# Interface substitutions in a minibinder against a bacterial TerB family protein

The target was a bacterial TerB family tellurite resistance protein.

Target sequence: MPPLSELGKFKRLAELFVLAMKVNLTITHEQHQMAIYCLTEYGLSEHQAESFLNSGFEKLERGLIRNPELVMQAVADAFRPRDHGYILSQIQAILETQPITEEVQKFFDRCCEYLYHEM

Starting binder sequence: MTLAEARRFIEEVLREAERDPEAADRVELLAQMAYGQLHRIDRLRRSGDPEKNARFIEIERNLLRIVIEVLEAVRREMRRRARARR

Modelled complex:
Amino acid sequence: MPPLSELGKFKRLAELFVLAMKVNLTITHEQHQMAIYCLTEYGLSEHQAESFLNSGFEKLERGLIRNPELVMQAVADAFRPRDHGYILSQIQAILETQPITEEVQKFFDRCCEYLYHEM
Amino acid sequence: MTLAEARRFIEEVLREAERDPEAADRVELLAQMAYGQLHRIDRLRRSGDPEKNARFIEIERNLLRIVIEVLEAVRREMRRRARARR
């Protein structure tokens, strides 16, 4: 299980995953399950991962996530550059559970802009 | 391509990229993405319910194939530059 001092960055990552799931405005069980699996890769339990995603959904529903790019930047800042490609692979997996629309491609391209820094 | 073959290929491209500053960062990012896909396939295969996980394994295999194709293209670019430098 990750240390308590690092839970903040996984909450930010869960917010980014929530944004990925909501690109086409509806969420499937498959998307939700993929996001849970991705968060457990960091040592979170399924219950913890679900709790973090639920918190992100609540923020989004209340209008507390005003600019998705601020979440992308926060994730880029919170995780080391060597982790950014791995995170992009997680975002791809979540996005692939839904139809590949122009909006999905734009969302992924924006994530790449923030998570692909000069290494 | 088997998963073992994919890992070996990624390592080969990473070694070639050590000599190509124009491609090094892009290859590193693509390798990180491919390693993420491989790791999830391994996890999903080892879980106790492979039938439930079959769809997710299919997704990851498709994404891995795409990333490998991009890495192949980048390797061709690197080899072209290497020939031009001789």

All structures and outcomes described here were predicted by computation, and none was tested experimentally.

## Binder helix 2 and the adjoining part of helix 3

Step 1 changed binder Tyr35 to Val and Arg40 to Ile. Benchmarked against the reference (the best design so far, here the starting binder), the variant ranked far lower for predicted binding. Arg40 had formed a salt bridge with target Glu41 and hydrogen bonded to target Ser89, which isoleucine's side chain cannot do. The binder shifted pose, placing Ile40 against target Gln92 and Ile100. Val35 lost Tyr35's marginal contact with target Tyr86.

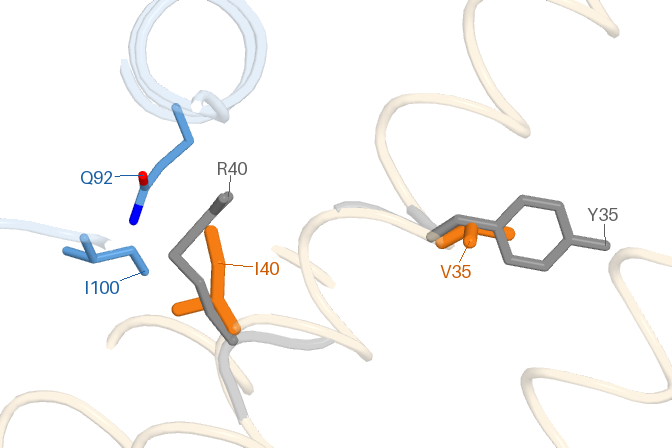
Arg40 to Ile and Tyr35 to Val near target Gln92 and Ile100, with the old binder laid onto the new pose, old side chains gray, new ones orange and target residues blue. In every panel, a dashed line is a polar contact in that particular model; the text counts only contacts that most of the models share.

Step 2 combined Asp25 to Tyr, His39 to Tyr, Leu44 to Lys and Phe56 to Tyr. According to the prediction, these made the binder much worse at holding the target. Phe56 had packed against target Glu30, Gln33 and Met34, and Leu44 against target Tyr37. Added polarity may have disturbed these contacts, but the variant could not be placed reliably and the cause remained unresolved.

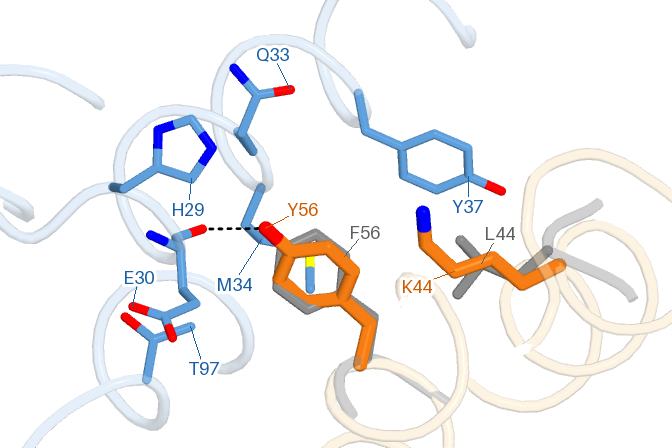
Phe56 to Tyr and Leu44 to Lys, with target Glu30, Gln33, Met34 and Tyr37.

In step 3, with Gln37 to His and Lys52 to Phe, predicted binding came out stronger than for the reference. His37 kept the hydrogen bond to target Gln92 and added packing against it and target Ser89. Phe52 rested on target Gln33, where lysine had made no lasting contact. The rings' added contact surface plausibly outweighed the loss of the salt bridge from binder Arg43 to target Glu41. This variant became the reference.

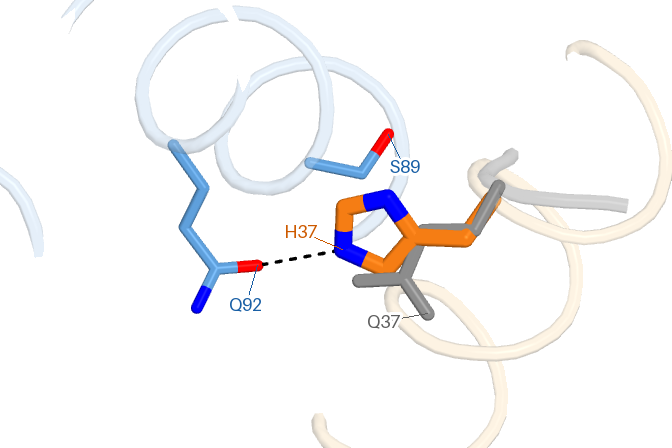
Gln37 to His, with target Ser89 and Gln92.

## Packing along the target's helices

Step 4, Gly36 to Phe with Phe56 to Leu, ranked far below the reference for predicted binding. No reliable complex emerged. Gly36 had lain close to target Tyr86 and Ser89, possibly leaving no room for a ring, while leucine offered less surface than phenylalanine for covering target Met34.

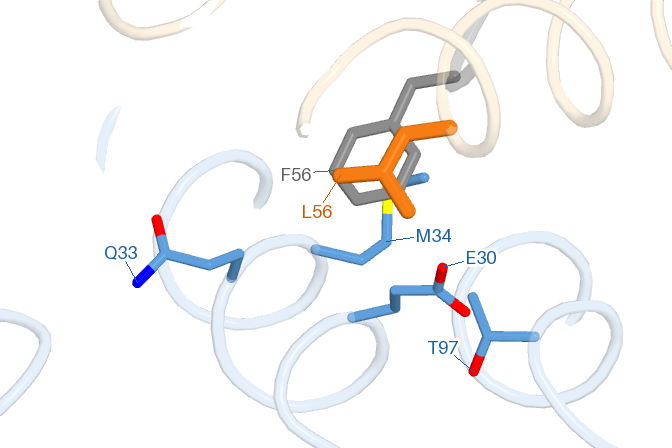
Phe56 to Leu, with target Glu30, Gln33, Met34 and Thr97.

In step 5, Phe52 to Ile and Leu63 to Tyr were predicted to make the binder much worse at holding the target. The binding mode became uncertain. The first substitution removed the ring lying on target Gln33. The second may have crowded the space that leucine had filled against target Gln92, Ala93 and Glu96.

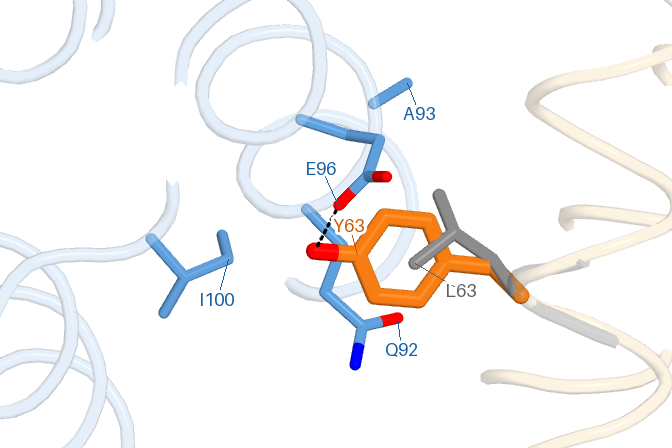
Leu63 to Tyr, with target Gln92, Ala93, Glu96 and Ile100.

With Gln32 to Tyr and His39 to Arg in step 6, modelled binding came out weaker than for the reference. Gln32 had hydrogen bonded to the target backbone at Arg82 and Gly85, whereas Tyr32 only packed on Gly85. Arg39 still touched target Tyr86 but lacked histidine's hydrogen bond to it. Both substitutions thus left packing where there had been a hydrogen bond, a possible reason for the decline.

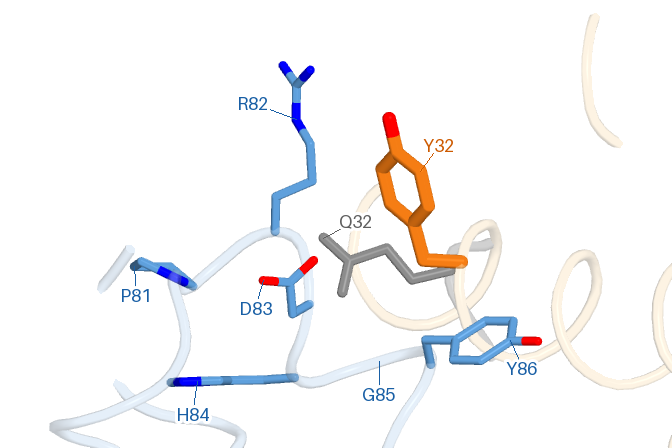
Gln32 to Tyr, with the target segment from Pro81 to Tyr86.

## Binder helix 2, from target Tyr116 to Tyr37

The step 7 variant, Leu29 to Tyr with Arg40 to Lys, ranked far lower than the reference for computed binding. Its placement was unreliable. Leu29 had fitted against target Gly85, Leu88 and Tyr116, where tyrosine may have been too large. Lysine kept the charge of Arg40 but had less reach for spanning target Tyr37, Cys38, Glu41, Ser89 and Gln90.

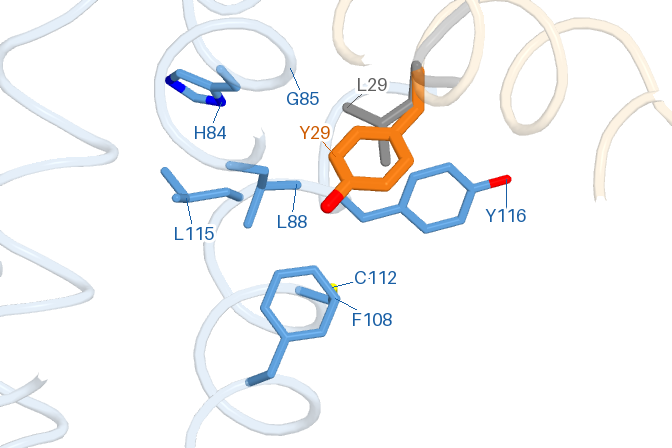
Leu29 to Tyr laid onto the earlier pose, with target Gly85, Leu88, Leu115 and Tyr116.

Step 8 introduced Arg26 to Tyr, Gly36 to His, Arg40 to Thr and Glu60 to Tyr. The prediction was a much poorer hold on the target, with no dependable pose. Threonine could not replace the Arg40 salt bridge, and histidine again put a ring at the close approach of Gly36. Arg26 had contacted target Tyr116, while Glu60 had only grazed target Met34 and Ala93. The individual effects could not be separated.

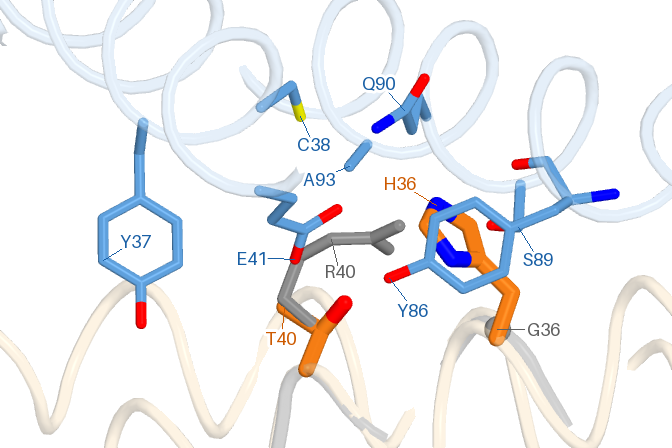
Arg40 to Thr and Gly36 to His laid onto the earlier pose, with target Glu41, Tyr86, Ser89 and Gln90.

In step 9, with Asp25 to Glu, Leu29 to Arg, Gln32 to Asp and Arg55 to Met, predicted binding came out far weaker than for the reference. The model found no convincing arrangement. Arg29 brought charge to a largely hydrophobic contact, Asp32 lacked glutamine's hydrogen bond donor, and Met55 could not form the salt bridge with target Glu30. Any of these could have contributed.

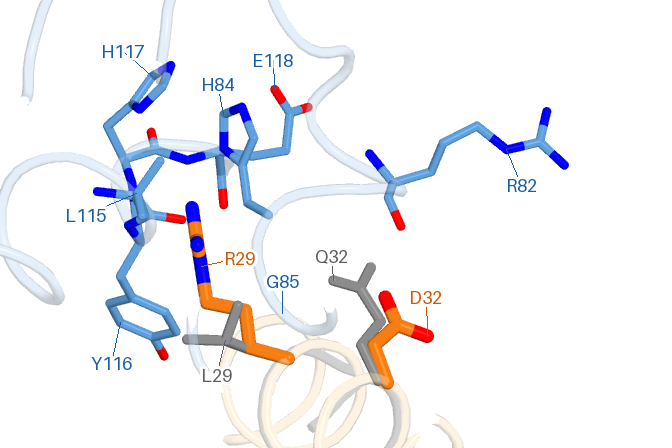
Leu29 to Arg and Gln32 to Asp laid onto the earlier pose, with target Arg82, Gly85, Leu115 and Tyr116.

Step 10, Arg26 to Ala with Leu44 to Arg, ranked far behind the reference for predicted binding. The complex was again poorly defined. Arg26 had packed on target Tyr116 and Leu44 on target Tyr37, each also making a backbone hydrogen bond. Shortening one side chain and charging the other may have loosened both ends of the helix's contact face.

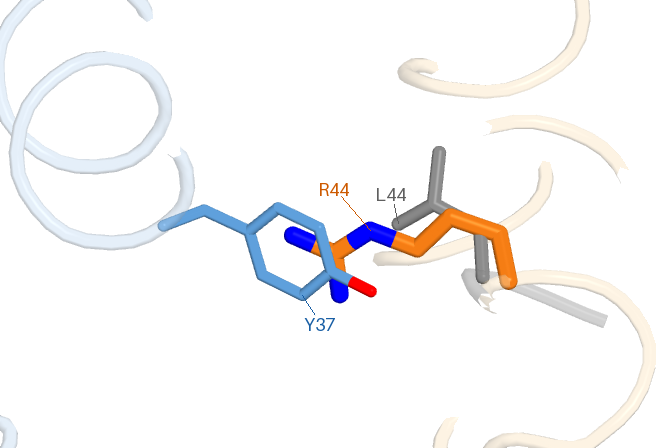
Leu44 to Arg laid onto the earlier pose, with target Tyr37.

## Binder helix 3, facing target Glu96 and Met34

According to the prediction for step 11, Asn62 to Arg and Ile66 to Arg made the binder better at holding the target. Asn62 had hydrogen bonded to target Glu96, and Ile66 had made no persistent contact. The arginines, one helical turn apart, both formed salt bridges with Glu96, and Arg62 also packed against it. Charge complementarity was the likely benefit, and the pair was carried into the new reference.

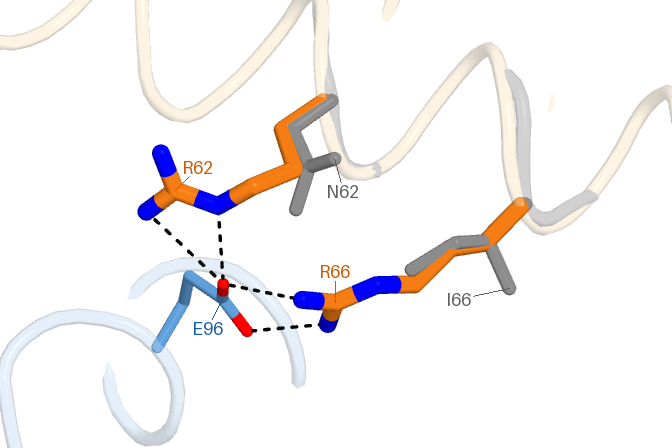
Asn62 to Arg and Ile66 to Arg, with target Glu96.

With Arg26 to Pro, Glu28 to Phe, Phe56 to Trp and Arg62 to Asp in step 12, computed binding came out far weaker than for the reference. Asp62 lost the contact with target Glu96 and probably repelled it. Trp56 reached target Thr97 but left target Gln33. Packing by Pro26 on target Tyr116 and by Phe28 on target Arg82 did not compensate.

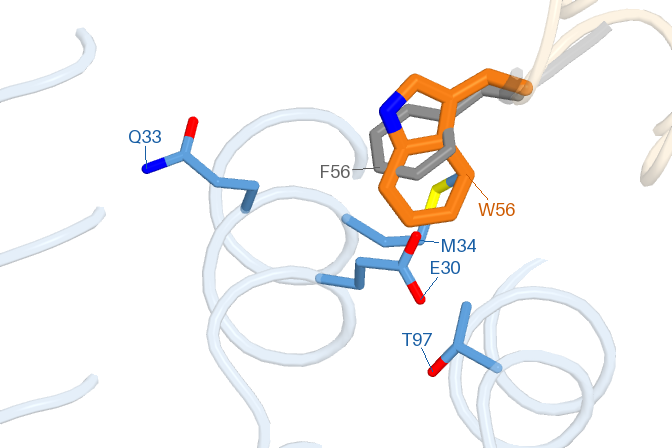
Phe56 to Trp, with target Glu30, Gln33, Met34 and Thr97.

Benchmarked against the reference, the step 13 variant, Phe56 to Val with Arg62 to Glu, ranked far lower for predicted binding. The small valine retained target Met34 but no longer reached target Glu30 or Gln33. Glu62, like Asp62 before it, did not engage target Glu96. Reduced packing and charge reversal were both plausible causes.

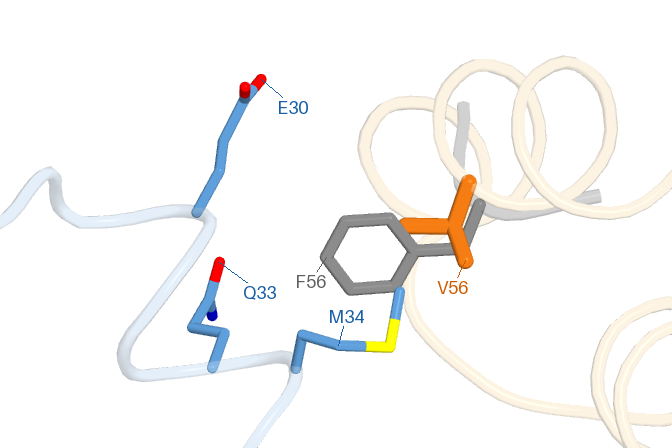
Phe56 to Val, with target Glu30, Gln33 and Met34.

## The middle and edges of the binding face

In step 14, Gln32 to Leu, His37 to Tyr, His39 to Val and Leu44 to Tyr were predicted to leave the binder much worse at holding the target. No trustworthy pose was obtained. Leu32 and Val39 lacked the polar groups that had bonded to target Gly85 and Tyr86, respectively. The tyrosines added bulk where His37 had met target Ser89 and Gln92 and Leu44 had met target Tyr37, which may have compounded the loss.

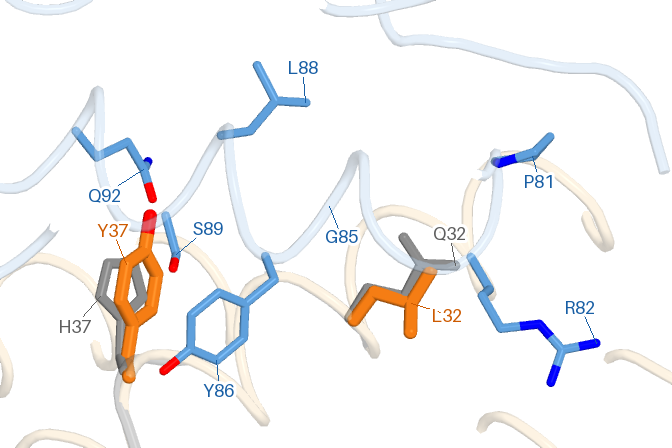
Gln32 to Leu and His37 to Tyr laid onto the earlier pose, with target Arg82, Gly85, Ser89 and Gln92.

In step 15, with Asp25 to Gly, Leu38 to Arg, Glu60 to Asn and Arg76 to Ala, predicted binding came out stronger than for the reference. Asp25 had contacted target Tyr116 and Met119 but sat near the like-charged target Glu118. Glycine gave up nearly all that contact and removed the charge, possibly relieving repulsion. Binder Ile59 also gained packing on target Met34. Positions 38, 60 and 76 had little or no target contact before or after, so contacts did not reveal their contribution. All four substitutions entered the reference.

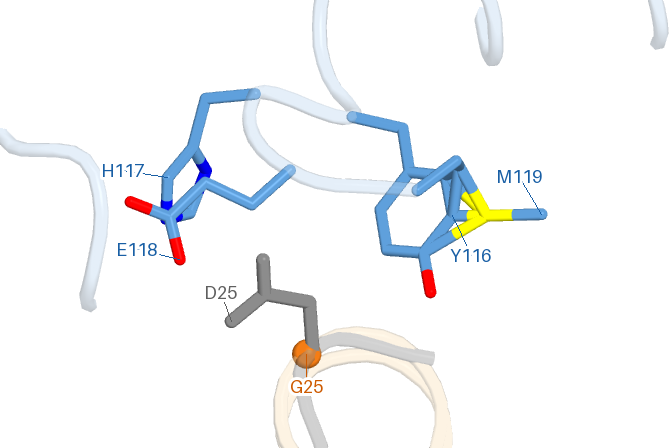
Asp25 to Gly, with target Tyr116, His117, Glu118 and Met119.

## Binder residues facing target Tyr86, Glu41 and Tyr37

Step 16, His39 to Arg with Phe56 to Arg, ranked below the reference for modelled binding. The binder adopted another pose. Arg39 formed a salt bridge with target Glu96, and Arg56 formed one with target Asp109 while packing on target Gln105. These apparently did not make up for leaving the original contacts, including those of His39 with target Tyr86 and Phe56 with target Gln33 and Met34.

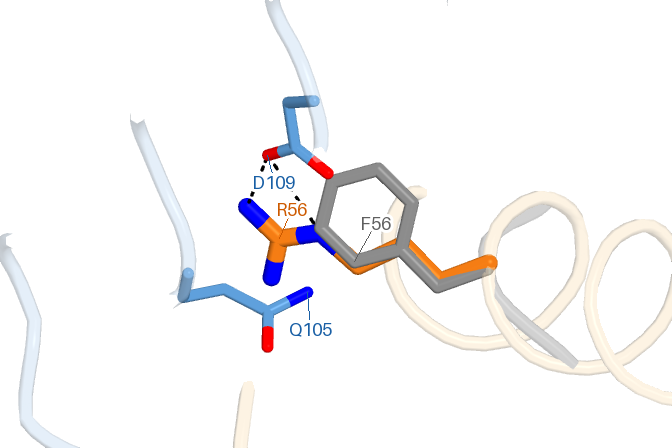
Phe56 to Arg, with target Gln105 and Asp109 and the old binder laid onto the new pose.

According to the prediction for step 17, Arg40 to Lys and Arg55 to Lys made the binder worse at holding the target. The salt bridges to target Glu41 and Glu30 survived, as did the hydrogen bond to target Ser89. However, Lys40 no longer packed on target Cys38, nor Lys55 on Glu30. This suggested that arginine's broad, flat end group mattered in addition to its charge.

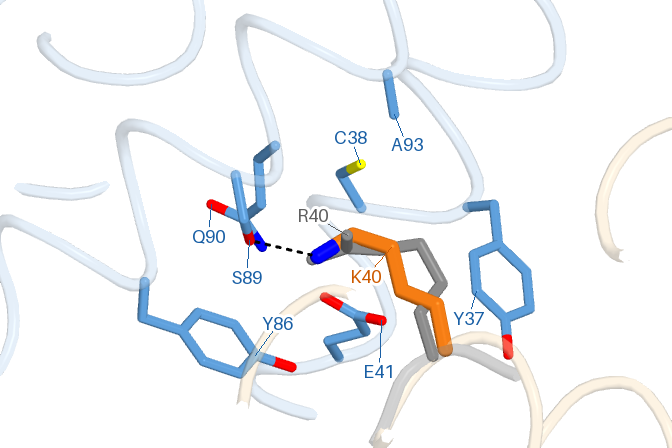
Arg40 to Lys, with target Tyr37, Cys38, Glu41, Ser89 and Gln90.

With Arg40 to Asn and Leu44 to Phe in step 18, predicted binding came out far weaker than for the reference. The short, neutral Asn40 exchanged arginine's whole network for a hydrogen bond to target Tyr86. Phe44 still packed on target Tyr37 but lost the backbone hydrogen bond, and binder Arg43 lost its packing on that tyrosine. New contacts between binder His39 and target Glu41 did not offset these changes.

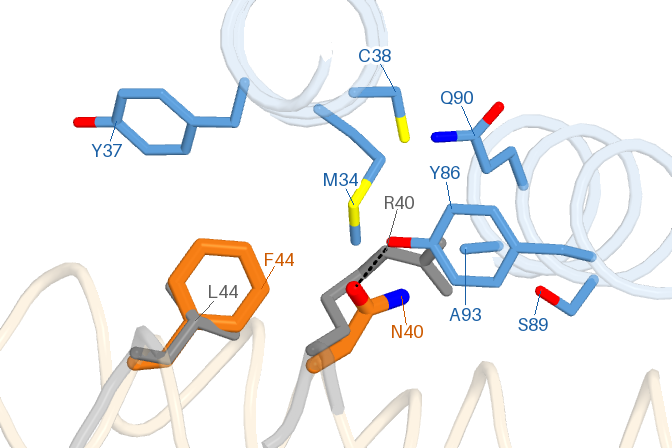
Arg40 to Asn and Leu44 to Phe, with target Tyr37, Cys38, Tyr86 and Ser89.

The step 19 variant, His39 to Arg with Asn60 to Ala, ranked about equal to the reference for predicted binding and was not adopted. Arg39 only brushed target Glu41 and Tyr86, Ala60 made no lasting contact, and binder Arg40 lost some packing. The contacts did not explain why this was tolerated. The result hinted that the declines in steps 6 and 16 owed more to replacing Gln32 and Phe56 than to Arg39.

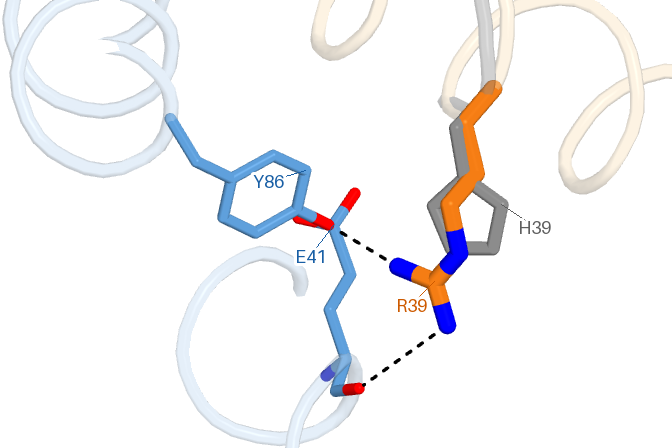
His39 to Arg, with target Glu41 and Tyr86.

## The resulting interface

The best design came from step 15 and also carried the substitutions from steps 3 and 11. It ranked far above the starting binder for predicted binding, and its interface was modelled with confidence.

Final binder sequence: MTLAEARRFIEEVLREAERDPEAAGRVELLAQMAYGHRHRIDRLRRSGDPEFNARFIEINRRLLRRVIEVLEAVRAEMRRRARARR

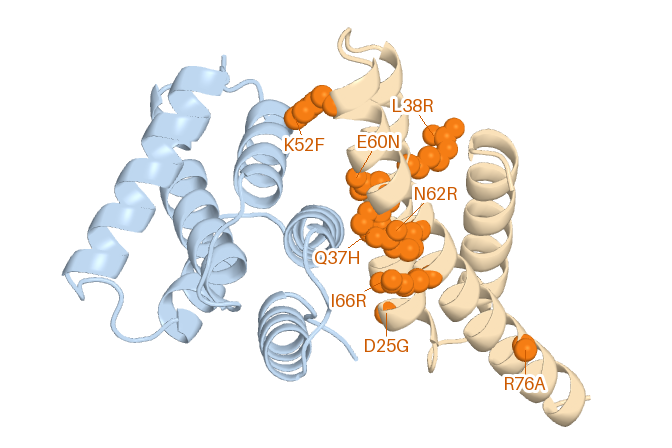
The final complex, with the target pale blue, the binder pale orange and side chains that differ from the start as orange spheres.

Because substitutions were always made in groups, preferences at single positions remained inferences. On binder helix 2, the predictions favored Arg40 for its reach and charge toward target Glu41, supported by Arg43 and Leu44 on target Tyr37. They favored hydrogen bonding side chains at Gln32, facing the target backbone at Arg82 and Gly85, and at His37, facing target Gln92. Nonpolar Leu29 and Met33 covered target Leu88, and Arg26 lay on target Tyr116. Positions 39 and 60 appeared more tolerant.

On binder helix 3, the predictions favored arginines at 55, opposite target Glu30, and at 62 and 66, opposite target Glu96. Between them, they favored fitted hydrophobic side chains: Phe56 and Ile59 over target Met34 and Leu63 against target Ala93, with Phe52 nearby on target Gln33.

The predictions argued against acidic residues near target Glu96 or Glu118, rings at binder position 36, larger side chains at 29, 44 or 63, and any of the replacements tried for Arg40 or Phe56.